Designing a minibinder against an archaeal DUF1850 domain-containing protein

A tryptophan in a surface loop is the most distinctive residue of the binding site on this archaeal DUF1850 domain-containing protein. Hydrophobic side chains surround it, and a neighbouring strand brings an arginine into the site. All structures, contacts and verdicts on binding here come from computation, and none has been measured.

Target sequence: MAVSLRVYERSLPSGAKKWQQKIIGVIRLDHTVKKFIFGRNEQTKYFIPNINTYTFLDPDEGEFIMGEKGMYKFADTGKNGIALRTNLSFWILNLGPRETMLEKNDLTQMKVGDQLIMRDEMARKEIVLEIIQIY

Starting binder, 74 residues: QGEKKEVTGLDGNKALMPKKKFKKAQKDFLKLYKKVDKIEEENPGDRRKVRKAHNKLDEKQQEVYEKAKEEEKQ

Co-folded model of the target and the binder:
Amino acid sequence: MAVSLRVYERSLPSGAKKWQQKIIGVIRLDHTVKKFIFGRNEQTKYFIPNINTYTFLDPDEGEFIMGEKGMYKFADTGKNGIALRTNLSFWILNLGPRETMLEKNDLTQMKVGDQLIMRDEMARKEIVLEIIQIY
Amino acid sequence: QGEKKEVTGLDGNKALMPKKKFKKAQKDFLKLYKKVDKIEEENPGDRRKVRKAHNKLDEKQQEVYEKAKEEEKQ
């Protein structure tokens, strides 16, 4: 089993009417990876060369931990909060996205379509990890 | 033969189920979704209780998918 994370930088510059976003990398975790530490560290830099420029991220911002049957769980391990945005449009129409804050260090089951959102409110920026595939 | 509807598991894999069973599953899911709304309204600061409620939605989604996969094996 493997999971792919699409990583976005999103920003709302002064005067802009909508958030702008760009893909800054793709993280691929195969089934041999028991734990992946996302943040300003060398493991993350392998996939996202400029990750260290996002100084609001901790070196151990969050951790993906292999769960049962190759399904990953995520723990918020940083100093700032992380939101989980879930979209239920896969098979139920008319339900908009839901956003909830993660409890620190609790393991949360991930699913395809989930977004983990790390905000820098002062800079009007955020880093988003989107779960786009689990094999 | 009746119309089939697509359901998605937590891992993104897809399965088909009869429209009649899909509509029942959708109805049951919407009831659970409304309970989550109520829990969030009544417990806005209780992140663990809110998360537990959302976990039940995920469990229901996976349950529906697994039933559809089981029926495809016939």

The binder's first helix lies against the target's Trp91, Leu88, Ile92, Leu95 and Arg98. Its second helix runs past the target's Thr100, Glu103, Asp106 and Lys111, and a binder loop meets the backbone of the target's Val112. Each candidate carries one or two substitutions and is compared with the working design, the best found so far.

1. The first candidate changes binder glutamate 40 to valine, in the first helix, and valine 50 to glutamate, in the second. The modelled interface deteriorates sharply. Glu40 forms a salt bridge with the target's Arg98, while Val50 only grazes the target's Thr100. The candidate has no reliable placement on the target, so neither substitution can be singled out, and both are dropped.

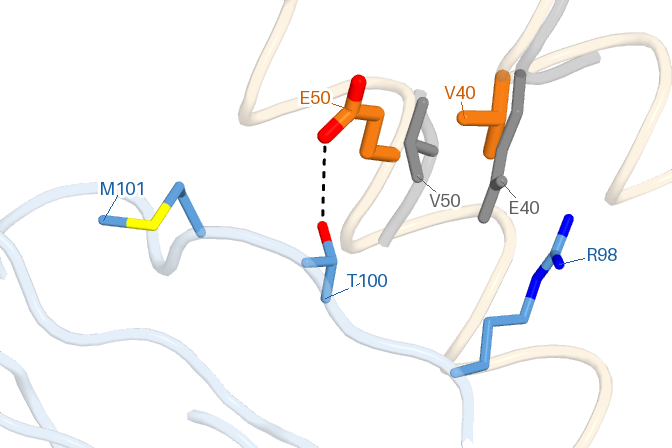
Binder Glu40 to valine and Val50 to glutamate near target Arg98, Thr100 and Met101, with old side chains gray, new ones orange and target residues blue. Each close-up shows one of several predicted models, with close polar atoms joined by dashes; the description keeps to bonds found in a majority of the models.

2. Changing arginine 48 to tyrosine, in the binder's second helix, is predicted to weaken binding greatly. The arginine rests against the target's Glu103 and pairs with its Asp106, whereas tyrosine makes no lasting contact. This acidic loop probably needs a positive partner, and Arg48 stays.

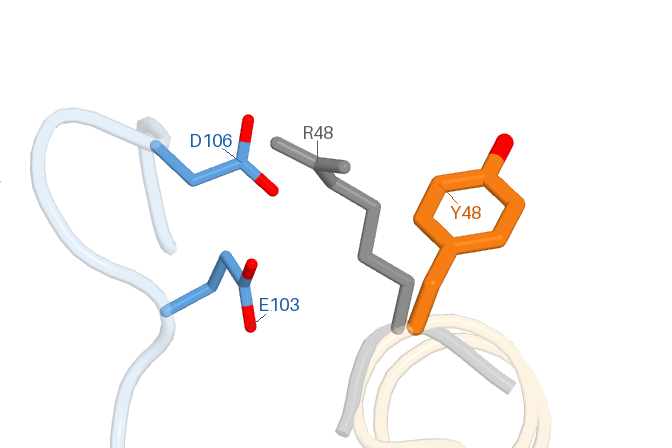
Binder Arg48 to tyrosine, with target Glu103 and Asp106.

3. With tyrosine 33 to leucine in the first helix and valine 50 to phenylalanine in the second, the modelled interface deteriorates. Leucine keeps the tyrosine's packing against the target's Leu88, Leu95 and Arg98 but cannot hydrogen-bond to Arg98. Phenylalanine presses more closely on the target's Thr100, which loses its hydrogen bond from binder Arg51 and its contact with binder His54. Crowding may contribute, but the two effects cannot be separated, and the pair is set aside.

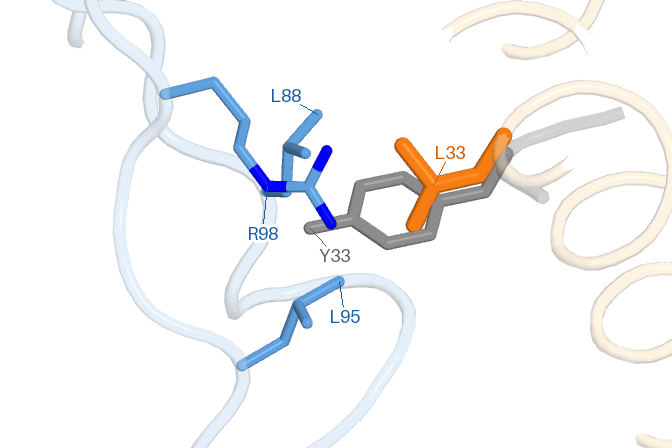
Binder Tyr33 to leucine, with target Leu88, Leu95 and Arg98.

4. Substituting glutamate 6 to valine, in the binder's first strand, leaves the modelled interface about as good as before. A glancing contact with the target's Trp91 gives way to an equally faint one with its Phe90. The position seems too peripheral to matter much, and the working design keeps Glu6.

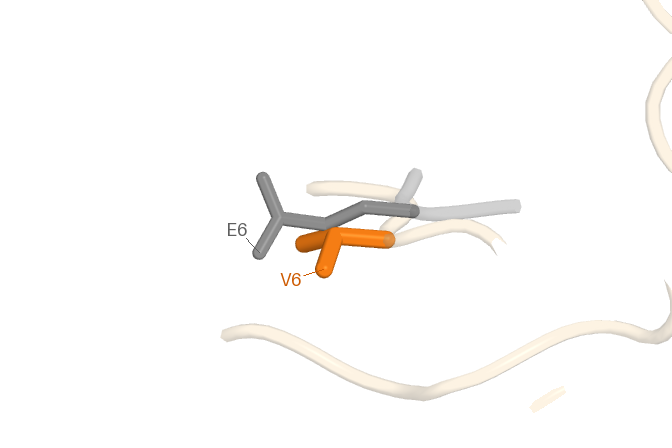
Binder Glu6 to valine, with no target residue near enough to be drawn.

5. Binder glutamate 40 to leucine brings a steep fall in predicted binding. Leucine packs against the target's Arg98 but cannot replace the salt bridge, and farther away binder Asp11 leaves the target's Met71. Hydrophobic contact appears to be a poor exchange for charge pairing here, so the substitution is discarded.

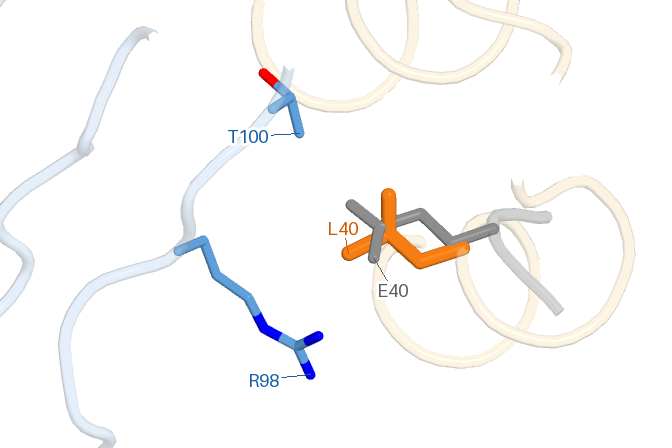
Binder Glu40 to leucine, with target Arg98 and Thr100.

6. Glutamate 40 to alanine is also predicted to weaken binding, though less severely. The small side chain gives up the salt bridge to the target's Arg98 and makes no steady contact of its own. Together, the alanine and leucine results suggest that the charge helps and that nonpolar bulk in its place adds a further cost. Glu40 remains.

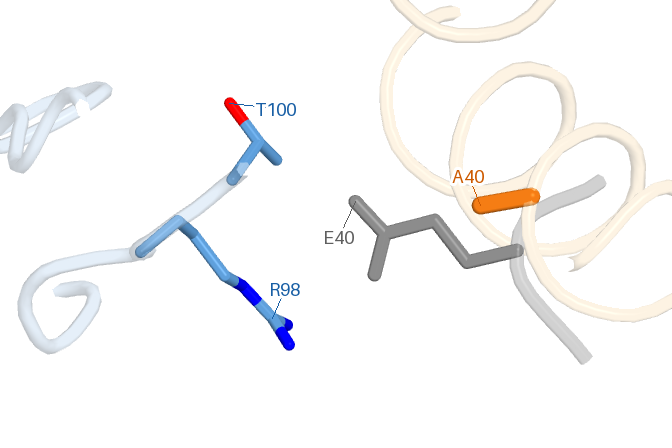
Binder Glu40 to alanine, with target Arg98 and Thr100.

7. When arginine 47 changes to proline in the second helix, the modelled interface deteriorates drastically. The arginine lies against the target's Met101 and Glu103 and hydrogen-bonds to the backbone of its Leu102. With proline, no dependable binding arrangement emerges. Proline lacks both the reach and the donor groups of arginine and may also disturb the helix, so Arg47 is retained.

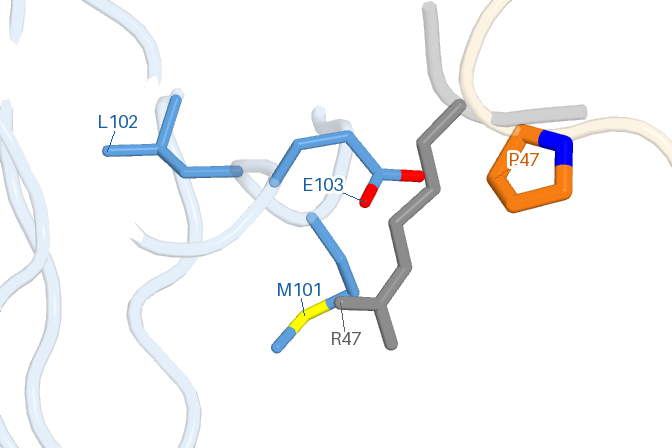
Binder Arg47 to proline, with target Met101, Leu102 and Glu103.

8. Valine 64 to histidine, farther along the second helix, lowers predicted binding. Histidine packs against the target's Trp91, which valine only brushes, but binder Phe29 loses its hold on the target's Leu88 and Ile92. The larger, more polar ring may win its contact at the expense of neighbouring hydrophobic packing. The working design keeps Val64.

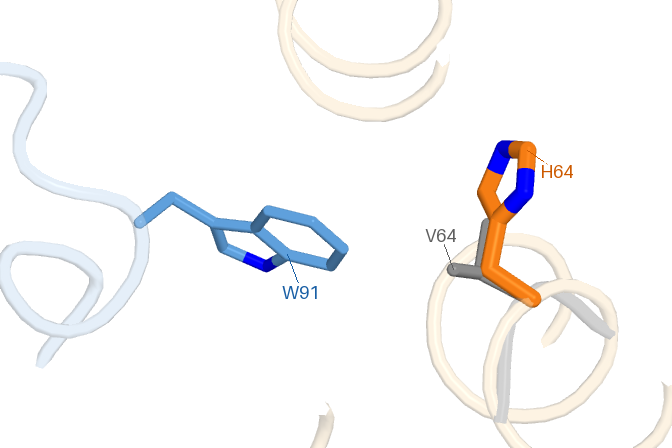
Binder Val64 to histidine, with target Trp91.

9. The next candidate combines aspartate 37 to glutamate, in the first helix, with aspartate 58 to glutamate, in the second. Predicted binding is much weaker. Asp37 forms a salt bridge with the target's Arg98, and Asp58 both touches and pairs with the target's Lys111. Although the charges are preserved, the candidate cannot be placed with confidence. Side-chain length may matter at either position or both, and the aspartates stay.

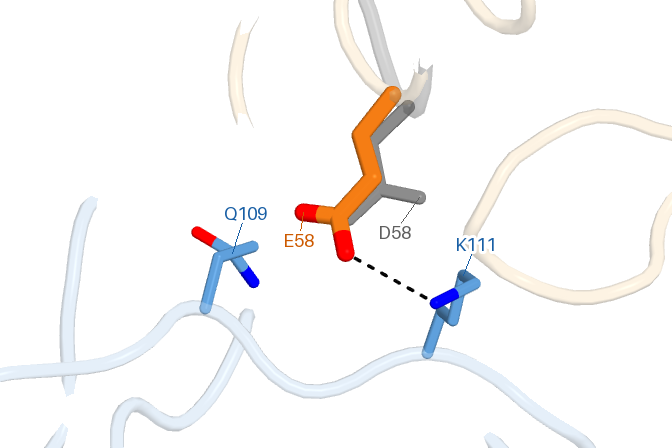
Binder Asp58 to glutamate, with target Gln109 and Lys111.

10. With leucine 10 to phenylalanine, in the binder's loop, the modelled interface improves. The residue keeps its packing on the target's Lys111 and its backbone hydrogen bond with Val112, and now reaches Gln109 as well. Binder Arg51 shifts from the target's Thr108 to Met101 and Leu102, and binder Gln61 meets Lys111. Binder Asp11 and Phe29 lose contact with the target's Met71 and Leu88, respectively. The broad ring probably covers the nonpolar stems of the target's glutamine and lysine better than leucine does. Phe10 enters the working design.

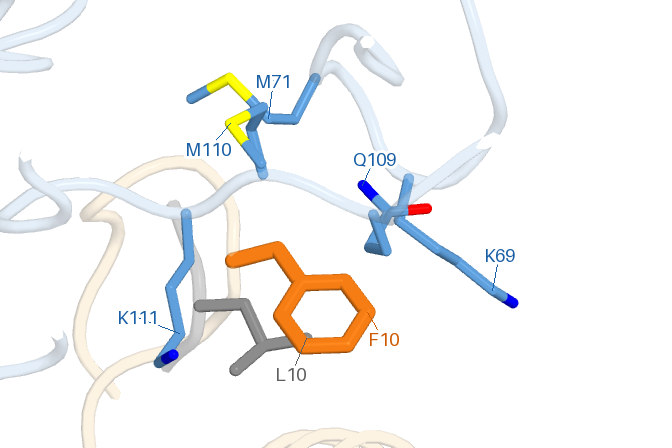
Binder Leu10 to phenylalanine, with target Lys69, Met71, Gln109, Met110 and Lys111.

11. Phenylalanine 29 to arginine, in the first helix, is predicted to weaken binding severely. The phenylalanine packs against the target's Trp91 and Ile92, while the arginine candidate finds no convincing fit. A charge is likely to be costly in this hydrophobic patch, and Phe29 is kept.

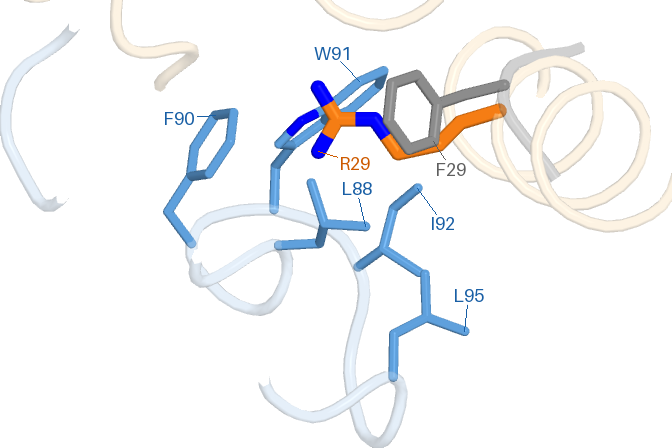
Binder Phe29 to arginine, overlaid on the earlier design's pose, with target Leu88, Phe90, Trp91, Ile92 and Leu95.

12. Predicted binding drops steeply when arginine 51 changes to glutamate in the second helix. The arginine hydrogen-bonds to the target's Thr100 and lies along its Met101 and Leu102. Glutamate leaves the binder's position uncertain, perhaps because it is shorter and brings negative charge toward the target's Glu103 and Asp106. Arg51 stays.

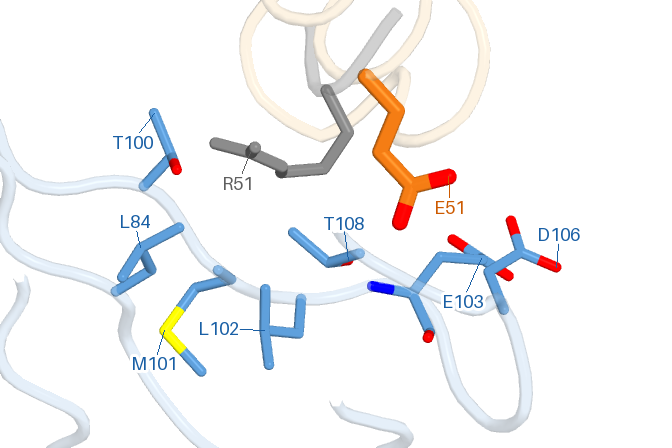
Binder Arg51 to glutamate, overlaid on the earlier design's pose, with target residues including Thr100, Met101, Leu102, Glu103 and Asp106.

13. Tyrosine 33 to leucine, this time with lysine 60 to leucine in the second helix, is predicted to strengthen binding. Tyr33 packs on the target's Leu88 and Leu95 and hydrogen-bonds to its Arg98, whereas Leu33 only skims Leu95 and Arg98. Leu60 settles against the target's Trp91, where lysine has no steady contact. Binder Val7 gains the target's Phe90, and binder Phe29 gains Leu88 and Leu95, although binder Glu40 loses its bridge to Arg98. Better hydrophobic packing plausibly outweighs the polar losses, but neither substitution is tested alone. Both are carried forward.

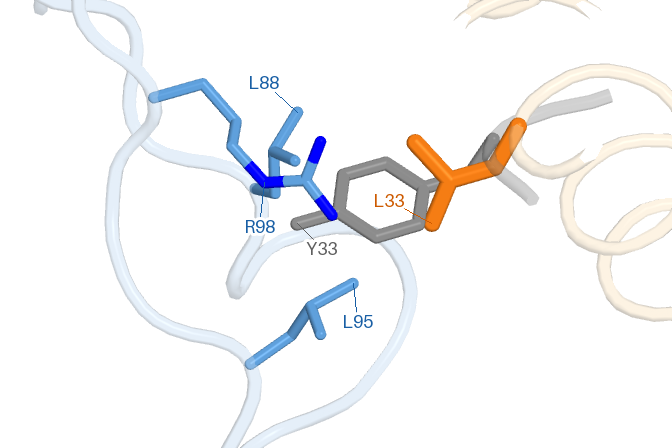
Binder Tyr33 to leucine, with target Leu88, Leu95 and Arg98.

14. Pairing phenylalanine 22 to aspartate, in the first helix, with valine 50 to isoleucine, in the second, makes the modelled interface far poorer. Phe22 lightly touches the target's Phe90 and Trp91, and Val50 now packs on the target's Thr100. The candidate has no trustworthy pose. Losing the ring might unsettle the binder's own fold, but the contacts cannot assign a cause, and neither substitution is adopted.

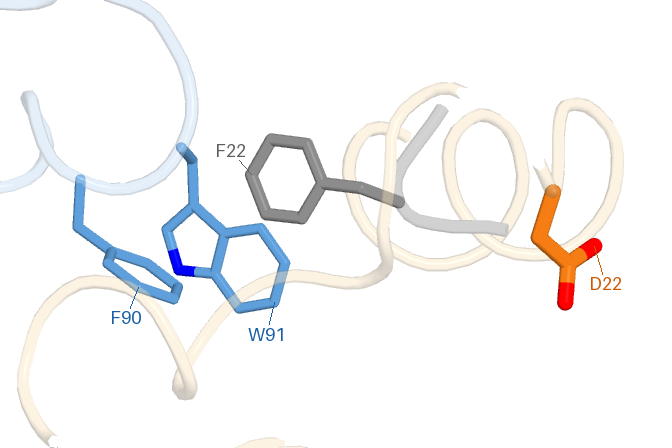
Binder Phe22 to aspartate, overlaid on the earlier design's pose, with target Phe90 and Trp91.

15. Phenylalanine 10 to asparagine is predicted to weaken binding. In the working design the ring spans the target's Met71, Gln109 and Lys111, but asparagine keeps only Lys111 and the backbone bond to Val112. Binder Phe29, Asp58 and Leu60 lose packing on the target's Leu95, Lys111 and Trp91, respectively. Binder Ala25 gains Trp91 and the Glu40 salt bridge returns, without making up the difference. As the comparison with leucine suggests, a large nonpolar surface seems to suit this position, and Phe10 remains.

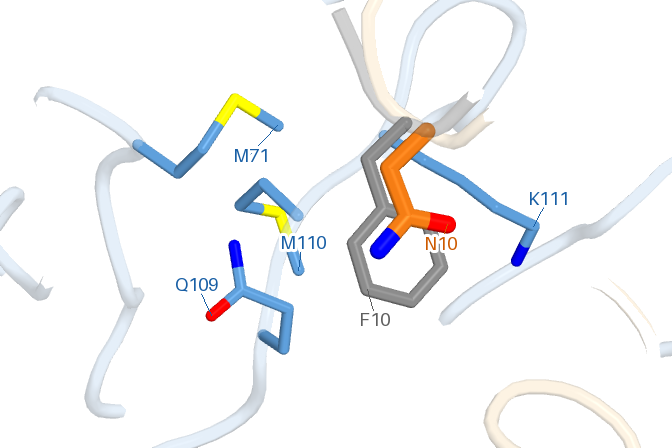
Binder Phe10 to asparagine, with target Met71, Gln109, Met110 and Lys111.

16. With alanine 25 to isoleucine and aspartate 37 to tryptophan, both in the first helix, the modelled interface deteriorates markedly. Position 25 still only brushes the target's Trp91. Trp37 trades the salt bridge with the target's Arg98 for packing on Leu95 and Arg98. Binder Glu40 regains its bridge, and binder Gln61 hydrogen-bonds to Trp91. Binder Gln26 exchanges its bond to the Trp91 backbone for contact with the target's Ile92, while binder Val7 and Phe29 leave the target's Phe90 and Leu88. Either added bulk or the lost charge could be responsible, and both substitutions are dropped.

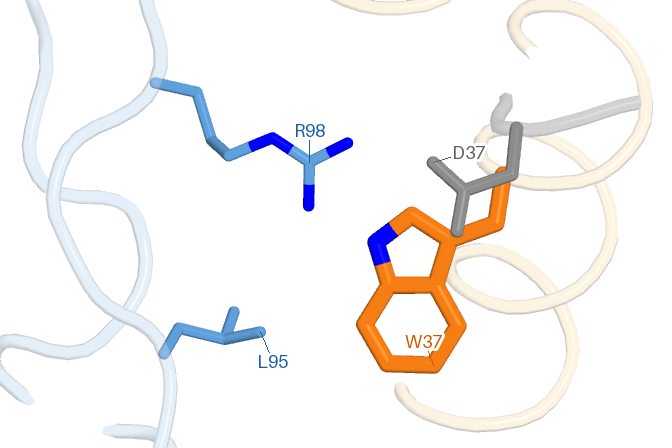
Binder Asp37 to tryptophan, with target Leu95 and Arg98.

The best design overall is candidate 13, which carries leucine 10 to phenylalanine, tyrosine 33 to leucine and lysine 60 to leucine. Its interface is modelled with confidence, and it is predicted to bind far better than the starting design.

Final sequence: QGEKKEVTGFDGNKALMPKKKFKKAQKDFLKLLKKVDKIEEENPGDRRKVRKAHNKLDELQQEVYEKAKEEEKQ

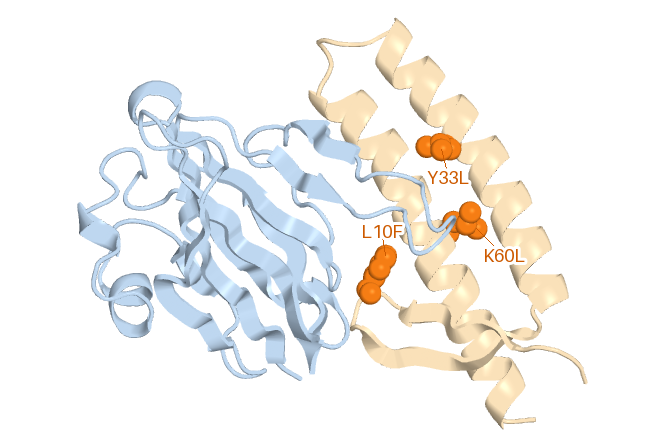
The whole final complex, with the target pale blue, the binder pale orange and side chains that differ from the start as orange spheres.

The predictions favor a binder that matches both the hydrophobic and the charged parts of this site. Around the target's Leu88, Phe90, Trp91, Ile92 and Leu95, they favor nonpolar side chains: binder Phe29, supported by Val7, Leu30, Leu60 and Val64. An aromatic ring at binder position 10 covers the target's Met71, Gln109 and Lys111 while the backbone bonds to Val112. Binder arginines 47, 48 and 51 suit the target's stretch from Thr100 to Asp106, with binder Val50 and His54 against Thr100. Binder Asp37 and Asp58 pair with the target's Arg98 and Lys111, although neither is tested alone. Glutamate is preferred at binder position 40, even though the final model lacks its salt bridge.

The predictions argue against a charge at binder position 29, a small polar residue at 10, histidine at 64, nonpolar replacements at 40 and the loss of any of those arginines. A new contact appears to help only when it is worth more than the packing and charge pairing it displaces.